User: A patch of oily and aromatic side chains with acidic and basic groups scattered around it is awkward to bind. A very greasy binder wastes the charges, and a very polar one leaves the oily part poorly covered. RsfS, the ribosomal silencing factor from Porphyromonas, poses that problem to a nanobody.
Target, RsfS (possibly one domain of it): MTTSTTTHERTEALVHSIVEGLRAKKGHAITILDLHRLHDRPTDYMIIAESNSPTGISTLEESVREVVEEQAGERPIRVHKGSGEWIAMDYVDAMVHLFTPELRTFYHLEQMWEDADMTRLEDEA
Starting nanobody: QVQLVESGGGLVQAGGSLRLSCAASGFTVEEAIGAWYRQAPGKEREWVAAIAGLLGITKYADSVKGRFTISRDNAKNTVYLQMNSLKPEDTAVYYCYVRGRGEYWGQGTQVTVSA

The predicted pose of the binder on its target:
Amino acid sequence: MTTSTTTHERTEALVHSIVEGLRAKKGHAITILDLHRLHDRPTDYMIIAESNSPTGISTLEESVREVVEEQAGERPIRVHKGSGEWIAMDYVDAMVHLFTPELRTFYHLEQMWEDADMTRLEDEA
Amino acid sequence: QVQLVESGGGLVQAGGSLRLSCAASGFTVEEAIGAWYRQAPGKEREWVAAIAGLLGITKYADSVKGRFTISRDNAKNTVYLQMNSLKPEDTAVYYCYVRGRGEYWGQGTQVTVSA
Repeated sequence: MTTSTTTHERTEALVHSIVEGLRAKKGHAITILDLHRLHDRPTDYMIIAESNSPTGISTLEESVREVVEEQAGERPIRVHKGSGEWIAMDYVDAMVHLFTPELRTFYHLEQMWEDADMTRLEDEA
Repeated sequence: QVQLVESGGGLVQAGGSLRLSCAASGFTVEEAIGAWYRQAPGKEREWVAAIAGLLGITKYADSVKGRFTISRDNAKNTVYLQMNSLKPEDTAVYYCYVRGRGEYWGQGTQVTVSA
């Protein structure tokens, strides 16, 4: 444990761990929205990912929670599981949104936050 | 069929407050983006505020930050806009907007702020 890690470095490690959790259970279409340029931002990053079924989304949520706790020592302050087609996890400095592809298309969070800096990650085989 | 019914508009003096309501039927607001837009005469419709997703994340236009608060009541399937410290330039027709498994607009409610 290091006491010299900056808040920025800690948040970057958090985001990295989230992505690792998503990839460990075949999350795909992973998109990172960097909100630092926005006034009154709700968080520093939003990470959006898909799985094809509600069961797949639940598996992603569990993997993210486990990997992030193991690697970054973080736990989400809130987790909301709606109808099972959208799960949201709040890590304060980052927020995770897990969708089925259909609901992701309808909700289109990227459009709401189009003034954020977007990074789309390539899916792993 | 989806219906959005706005209410709460009216005439108010500058510095006053109004609370707009948007009651939805045929569509669940909890798993959607709820938003308010406004359109003054001769101007394009502009976004005012949004509340998004299961976490209820909010976002506001710069012109209303600190004065307006968007919220929702999932049990009543209703989105609200609390407008405080109203200014004459807030005068407009206010439209409720909801997006999720579809995109829907309300009919609009007039807000008039007198000097």
What does the starting design have to work with?

Expert: First, a caution: the structures and binding effects I describe are all computed, and none is measured. In the starting model, CDR2 does much of the work. Its L55 lies against target R78, H80, A88, D90 and M95, its I57 meets P42, M46, M95 and W113, and its K59 forms a salt bridge with D115. In CDR1, E31 hydrogen-bonds to target S83. In CDR3, R99 meets F106 and R101 pairs with E85. This design is the first current lead, and a step replaces it only when the prediction improves.

User: One step makes two substitutions, G53P in CDR2 and R101Y in CDR3. Sort the pair into one of three bins: stronger binder, weaker binder, or no change.

Expert: Weaker binder, by a plain margin in the predictions, so the current lead stays. R101 forms a salt bridge with target E85 and rests on L103 and F106, while G53 only grazes W86. The variant's model is too uncertain to show what replaces these contacts. Tyrosine lacks the positive charge that pairs with E85, which may explain part of the loss, but the two substitutions can't be separated.

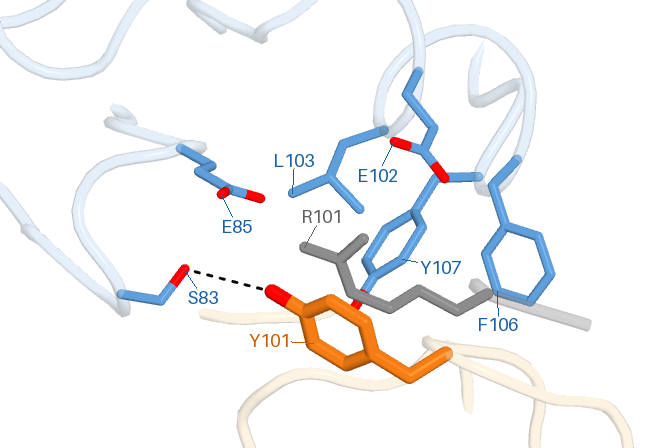
R101Y beside target residues S83, E85, F106 and Y107, with the old side chain gray, the new one orange and the target blue. Here and below, any dashes link polar atoms that lie close in one sampled model; the discussion ignores those that don't recur across predictions.

User: What's the likely effect of A32S, in CDR1?

Expert: Likely no real change in predicted binding, and the current lead stays. A32 lightly touches target W86 and Y107, and S32 keeps only the touch on Y107. Nearby, the binder's L54 picks up I87 and A88. The swap is small and the contact slight, so there is probably little at stake here.

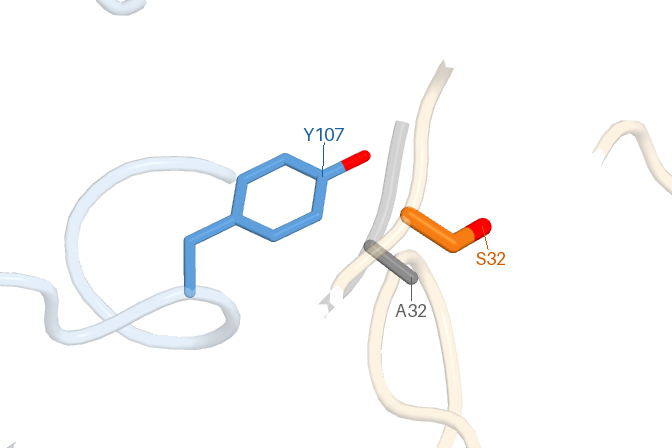
A32S beside target residue Y107.

User: Comment on whether G53A in CDR2 with G100Y in CDR3 favours or disfavours binding to the target.

Expert: Together they disfavour it, with a large predicted loss, and the current lead stays. Both glycines make only glancing contact, G53 with target W86 and G100 with F106 and Y107. The variant has no dependable modelled pose, so the contacts don't explain why the drop is so large.

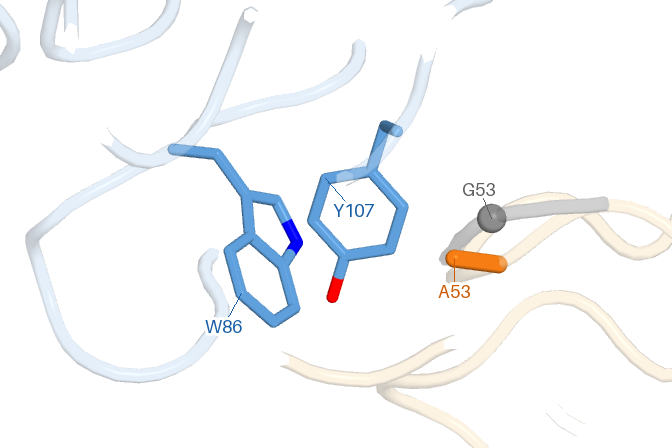
G53A beside target residues W86 and Y107.

User: Is it true, as my colleague thinks, that the R99L variant, changed in CDR3, binds the target more poorly than the current lead?

Expert: Yes, your colleague is right, and the predicted loss is large. The current lead stays. R99 rests on target F106 and hydrogen-bonds to Q111, whereas L99 yields no pose worth reading. This is the only substitution, so the loss belongs to it. A likely reason is that leucine has neither the charge nor the hydrogen-bonding groups of arginine.

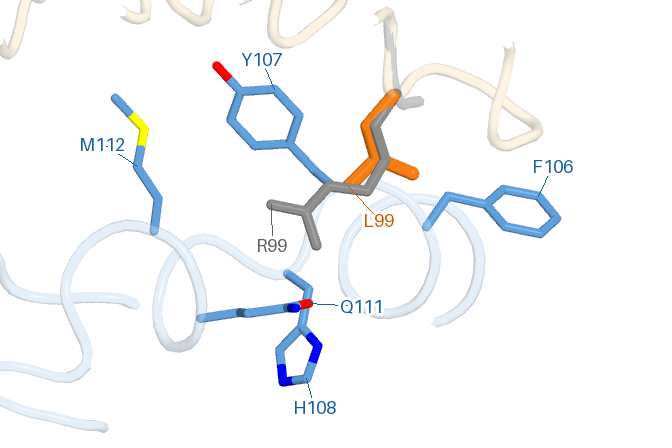
R99L laid onto the earlier design's pose, near target residues F106, Y107, Q111 and M112.

User: The next step pairs A50K with K59Q, both in CDR2. Stronger binder, weaker binder, or no change?

Expert: Weaker binder, with a large predicted loss, and the current lead stays. A50 sits against target M112. K59 hydrogen-bonds to the backbone of M112, lies on W113 and forms a salt bridge with D115. The variant's pose is unreliable, so its new contacts are unknown. Glutamine is uncharged and can't keep the salt bridge, a plausible contributor, though A50K may matter as much.

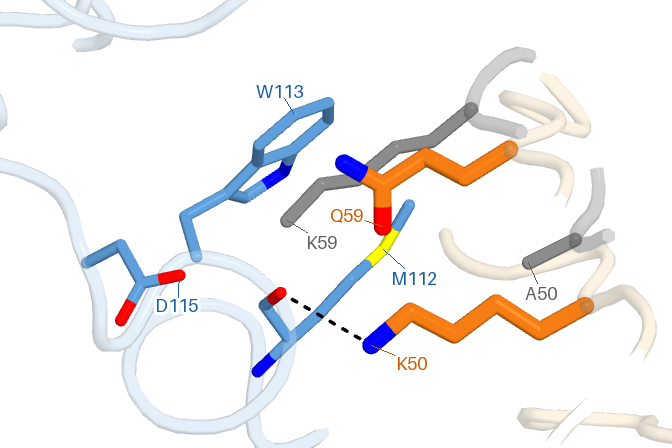
K59Q and A50K beside target residues M112, W113 and D115.

User: What's the likely effect of L54S, in CDR2?

Expert: Likely no real change in predicted binding, and the current lead stays. L54 meets target H80, G82 and W86, while S54 keeps only H80. The binder's K59 gains contact with M112, but L55 loses D90 and M95. On contacts alone one might expect a cost, so they don't explain this result.

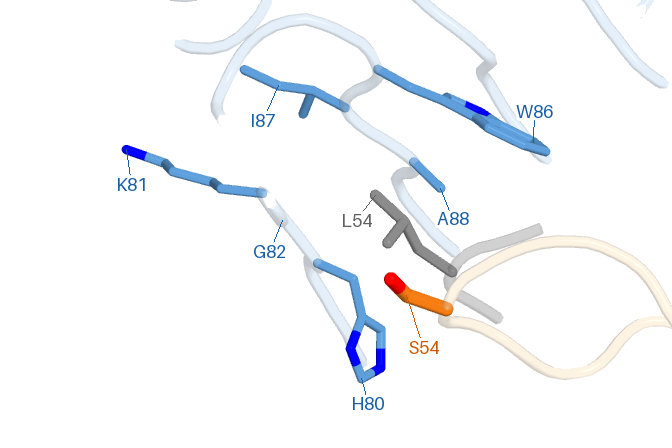
L54S beside target residues H80, G82, W86 and A88.

User: Comment on whether L54T and K59L in CDR2, with G100D in CDR3, favour or disfavour binding.

Expert: The trio disfavours it, with a large predicted loss, and the current lead stays. L54 gives up its place on target H80, G82 and W86, K59 its salt bridge with D115, and G100 its light touch on F106 and Y107. No trustworthy pose shows what follows. Leucine at 59 can't pair with D115, which may contribute, but no single substitution can be blamed.

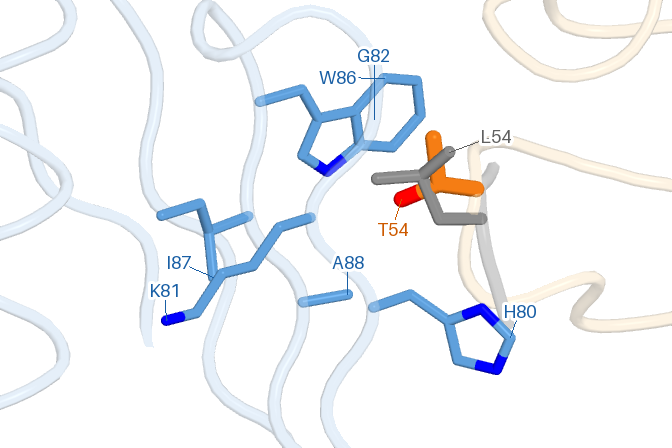
L54T laid onto the earlier design's pose, near target residues H80, G82, W86 and A88.

User: My colleague thinks that L54P with G56A, both in CDR2, binds more poorly than the current lead. Is that so?

Expert: No, it is predicted to bind more strongly, by a plain margin, and it becomes the current lead. P54 keeps L54's contacts with target H80 and W86 but loses G82. Position 56 has no steady target contact before or after. The contacts don't explain the gain, and the two substitutions share it.

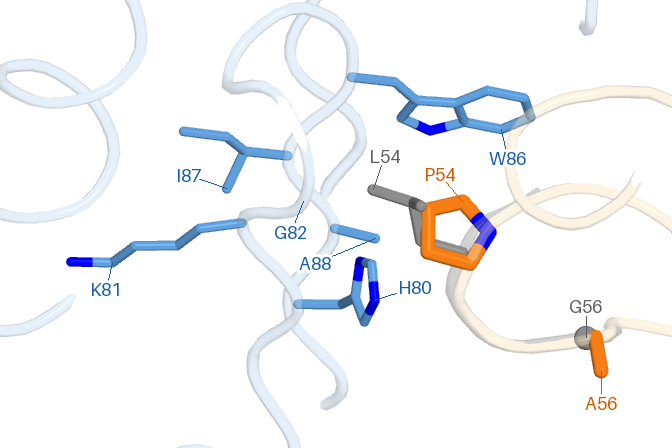
L54P and G56A beside target residues H80, G82, W86 and A88.

User: Now L55G in CDR2 with G100E in CDR3. Which bin?

Expert: Weaker binder, with a large predicted loss, so the lead with P54 and A56 stays. L55 lies on target R78, A88, D90 and M95, while G55 just touches H80. E100 keeps only a light touch on Y107. The binder's I57 gains H97 and P54's backbone hydrogen-bonds to H80, but K65 loses its salt bridge with D40. Glycine has no side chain to cover L55's patch, a likely part of the loss.

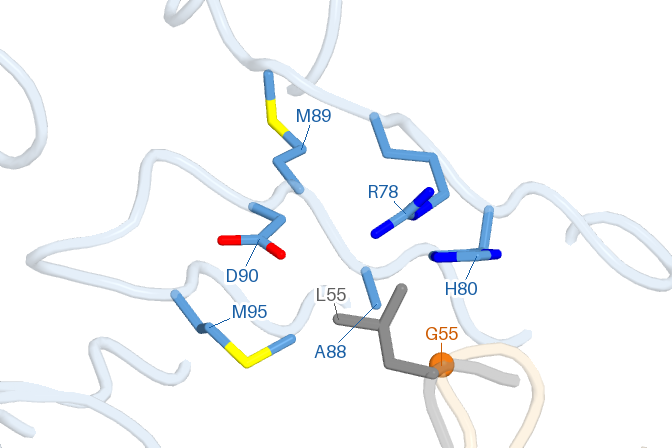
L55G beside target residues R78, H80, A88, D90 and M95.

User: What's the likely effect of G53R in CDR2 with R99A in CDR3?

Expert: Likely a large loss in binding, and the current lead stays. In this lead, R99 hydrogen-bonds to the backbone of target Y107 and to Q111, while G53 barely meets W86. The variant has no dependable pose. Alanine's small, uncharged side chain can't make R99's hydrogen bonds, which probably hurts, though G53R may add to the damage.

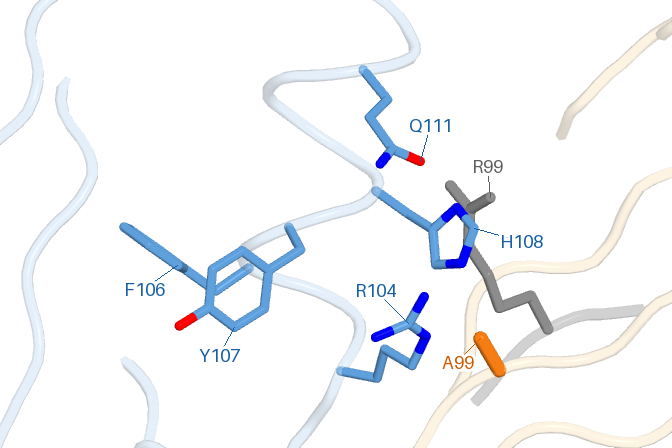
R99A beside target residues F106, Y107 and Q111.

User: Does E31V in CDR1 with R99W in CDR3 favour or disfavour binding?

Expert: It disfavours binding, with a large predicted loss, and the current lead stays. E31 hydrogen-bonds to target S83, through both its side chain and its backbone, despite sitting near the like-charged E85. Its own backbone also bonds to Y107. R99 again holds Y107 and Q111. The variant's pose is uncertain. Tryptophan is large and aromatic but lacks arginine's charge, which may matter, though E31V clouds the picture.

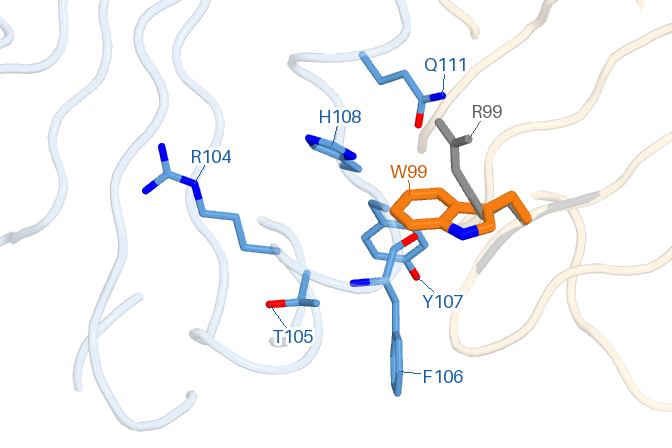
R99W laid onto the earlier design's pose, near target residues F106, Y107 and Q111.

User: A three-part step combines A52L in CDR2 with R99K and G100V in CDR3. My colleague expects poorer binding than the current lead. Your opinion?

Expert: I disagree: binding is predicted to be stronger, by a plain margin, and this becomes the current lead. A52 meets only target M112, while L52 reaches W86, L109, M112 and W113. K99 hydrogen-bonds to the backbone of F106 and rests on F106 and Y107. V100 touches as lightly as G100 did. L55's backbone gains a bond to R78, but E31 loses its bond to S83, K59 its salt bridge with D115, and R101 its contact with L103. Leucine's larger oily surface suits its neighbours and may help, but the trio shares the credit.

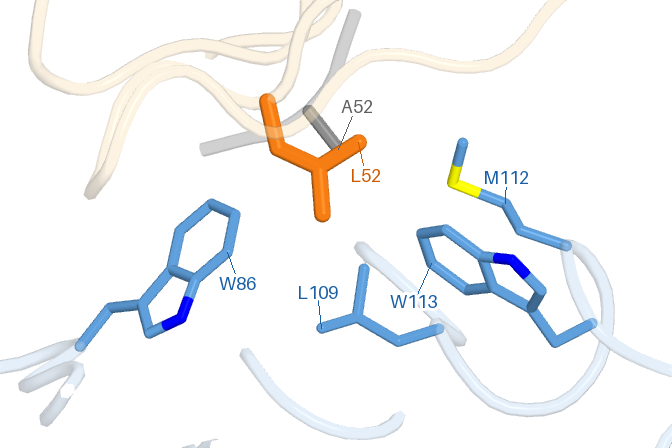
A52L beside target residues W86, L109, M112 and W113.

User: Sort L55W in CDR2 with R101Y and G102E in CDR3.

Expert: Weaker binder, by a plain predicted margin, and the current lead stays. The whole pose shifts. W55 leaves target R78, A88 and D90 for H80, K81, G82 and W86, and hydrogen-bonds to W86's backbone. Y101 loses the salt bridge with E85, and E102 finds no steady contact. L52 gains Y107 but loses W86 and L109. Losing R101's charge may again contribute, but the shift hides each substitution's share.

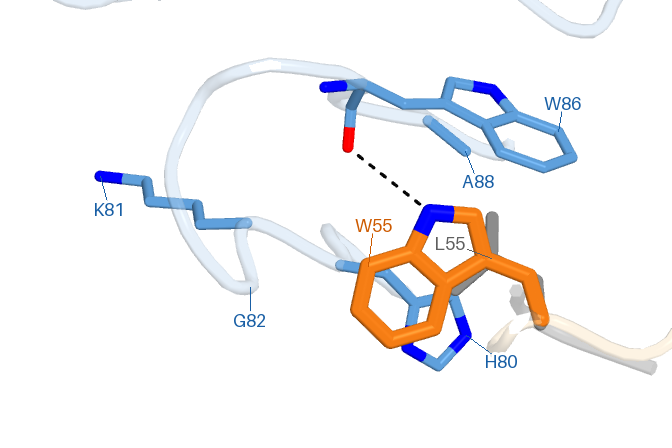
L55W with the old binder laid onto the new pose, near target residues H80, K81, G82 and W86.

User: What's the likely effect of I33M in CDR1 with P54I in CDR2?

Expert: Likely a large loss in binding, and the current lead stays. I33 lies on target W86 and Y107, while M33 keeps Y107 and trades W86 for M112. I54 holds the same H80 and W86 as P54. Such modest changes don't explain a drop this large.

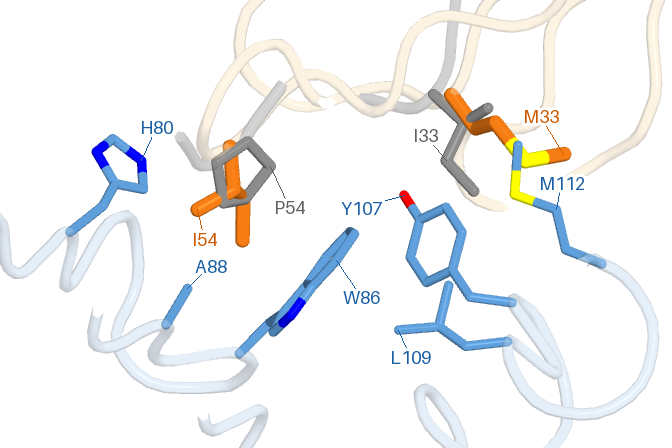
P54I and I33M beside target residues H80, W86, Y107 and M112.

User: Does E31T in CDR1, with L52I and L55N in CDR2, favour or disfavour binding?

Expert: It disfavours binding, with a large predicted loss, and the current lead stays. I52 loses target L109 but keeps W86, M112 and W113. N55 keeps A88 and gains H80, but gives up R78 and D90. T31's backbone bonds to Y107, while I33 loses W86 and K99 loses Y107. Polar asparagine is a poorer match than leucine for oily neighbours, a possible factor among three.

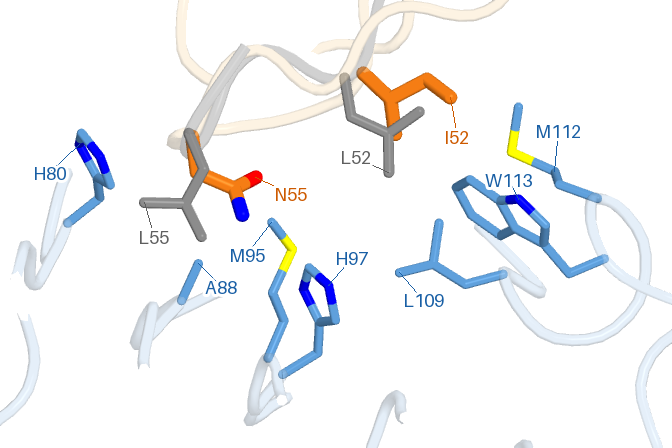
L55N and L52I beside target residues H80, A88, L109, M112 and W113.

User: My colleague thinks I57S, in CDR2, binds more poorly than the current lead. Is that true?

Expert: No, it is predicted to bind more strongly, by a plain margin, and it becomes the current lead. I57 lies on target P42, M46, M95 and W113, while S57 keeps only P42. Elsewhere I33 gains M112, L55 gains M89, and K59 recovers its salt bridge with D115. The gain belongs to this substitution alone. Perhaps the smaller side chain lets its neighbours settle better.

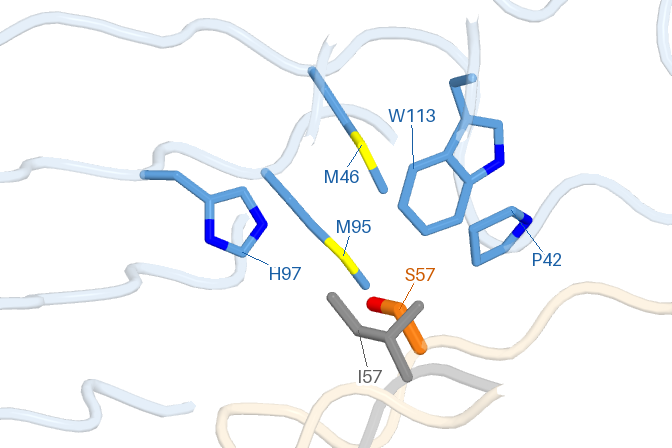
I57S beside target residues P42, M46, M95 and W113.

User: Then S57Y in CDR2 with G102D in CDR3. Which bin?

Expert: Weaker binder, with a large predicted loss, and the current lead stays. Y57 swaps target P42 for M46 and M95, and D102 only brushes F106, as G102 did. The binder's E30 loses H80, I33 loses M112, and L55 loses M95. Tyrosine's bulk may disturb these neighbours, though G102D could share the blame.

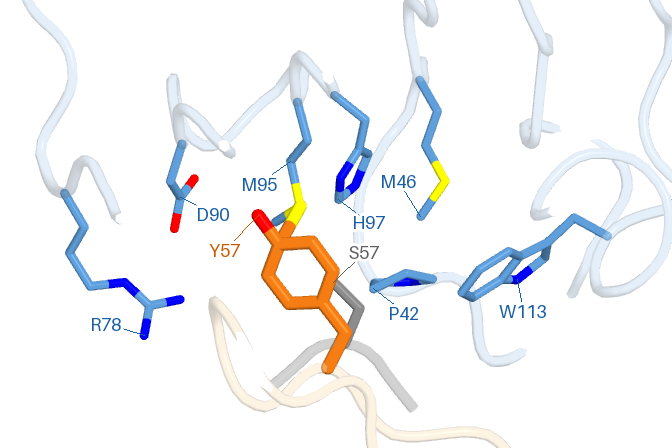
S57Y beside target residues P42, M46, M95 and W113.

User: Which design is best overall?

Expert: The lead with I57S, which also carries A52L, L54P, G56A, R99K and G100V. It is predicted to bind far better than the starting design, through a confidently modelled interface.
Final nanobody: QVQLVESGGGLVQAGGSLRLSCAASGFTVEEAIGAWYRQAPGKEREWVAAILGPLASTKYADSVKGRFTISRDNAKNTVYLQMNSLKPEDTAVYYCYVKVRGEYWGQGTQVTVSA

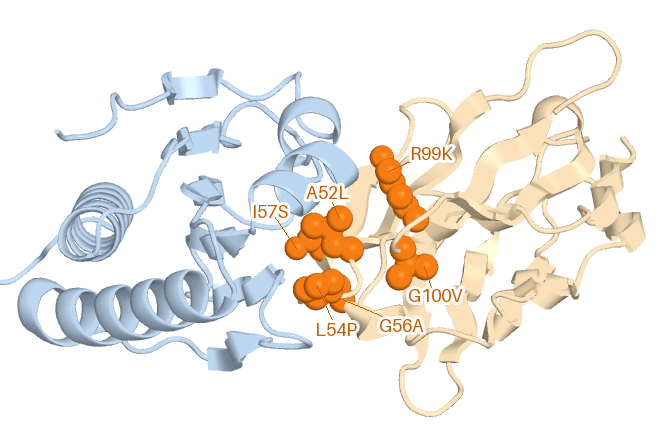
The whole final complex, with the target pale blue, the binder pale orange, and the side chains that differ from the start as orange spheres.

User: So what does this target want from a binder?

Expert: The predictions favour an oily centre ringed by well-placed charges. At 55, leucine covers R78, A88, M89, D90 and M95, and glycine, tryptophan and asparagine all appear only in losing combinations. At 52, leucine suits W86, L109, M112 and W113, though its gain came in company. I33 adds oily contact with W86, Y107 and M112.

Position 99 wants a positive charge near F106 and Y107. Arginine and lysine both serve, while leucine alone costs a great deal, and alanine and tryptophan fall in losing pairs. Keeping K59 for D115 and R101 for E85 also looks wise, though their replacements were never tested alone. K65, never varied, pairs with D40.

Not every contact needs filling. Serine at 57 beats isoleucine on its own, and tyrosine there loses alongside G102D. Position 54 tolerates serine, and proline belongs to a winning pair. Position 32 accepts alanine or serine.

What to avoid is less certain, because most losses mix several substitutions. The predictions give no support for replacing G53, or for acidic residues at 100 or 102. They do warn against judging a substitution by its contact count: I57S gives up direct contacts and is still predicted to bind better.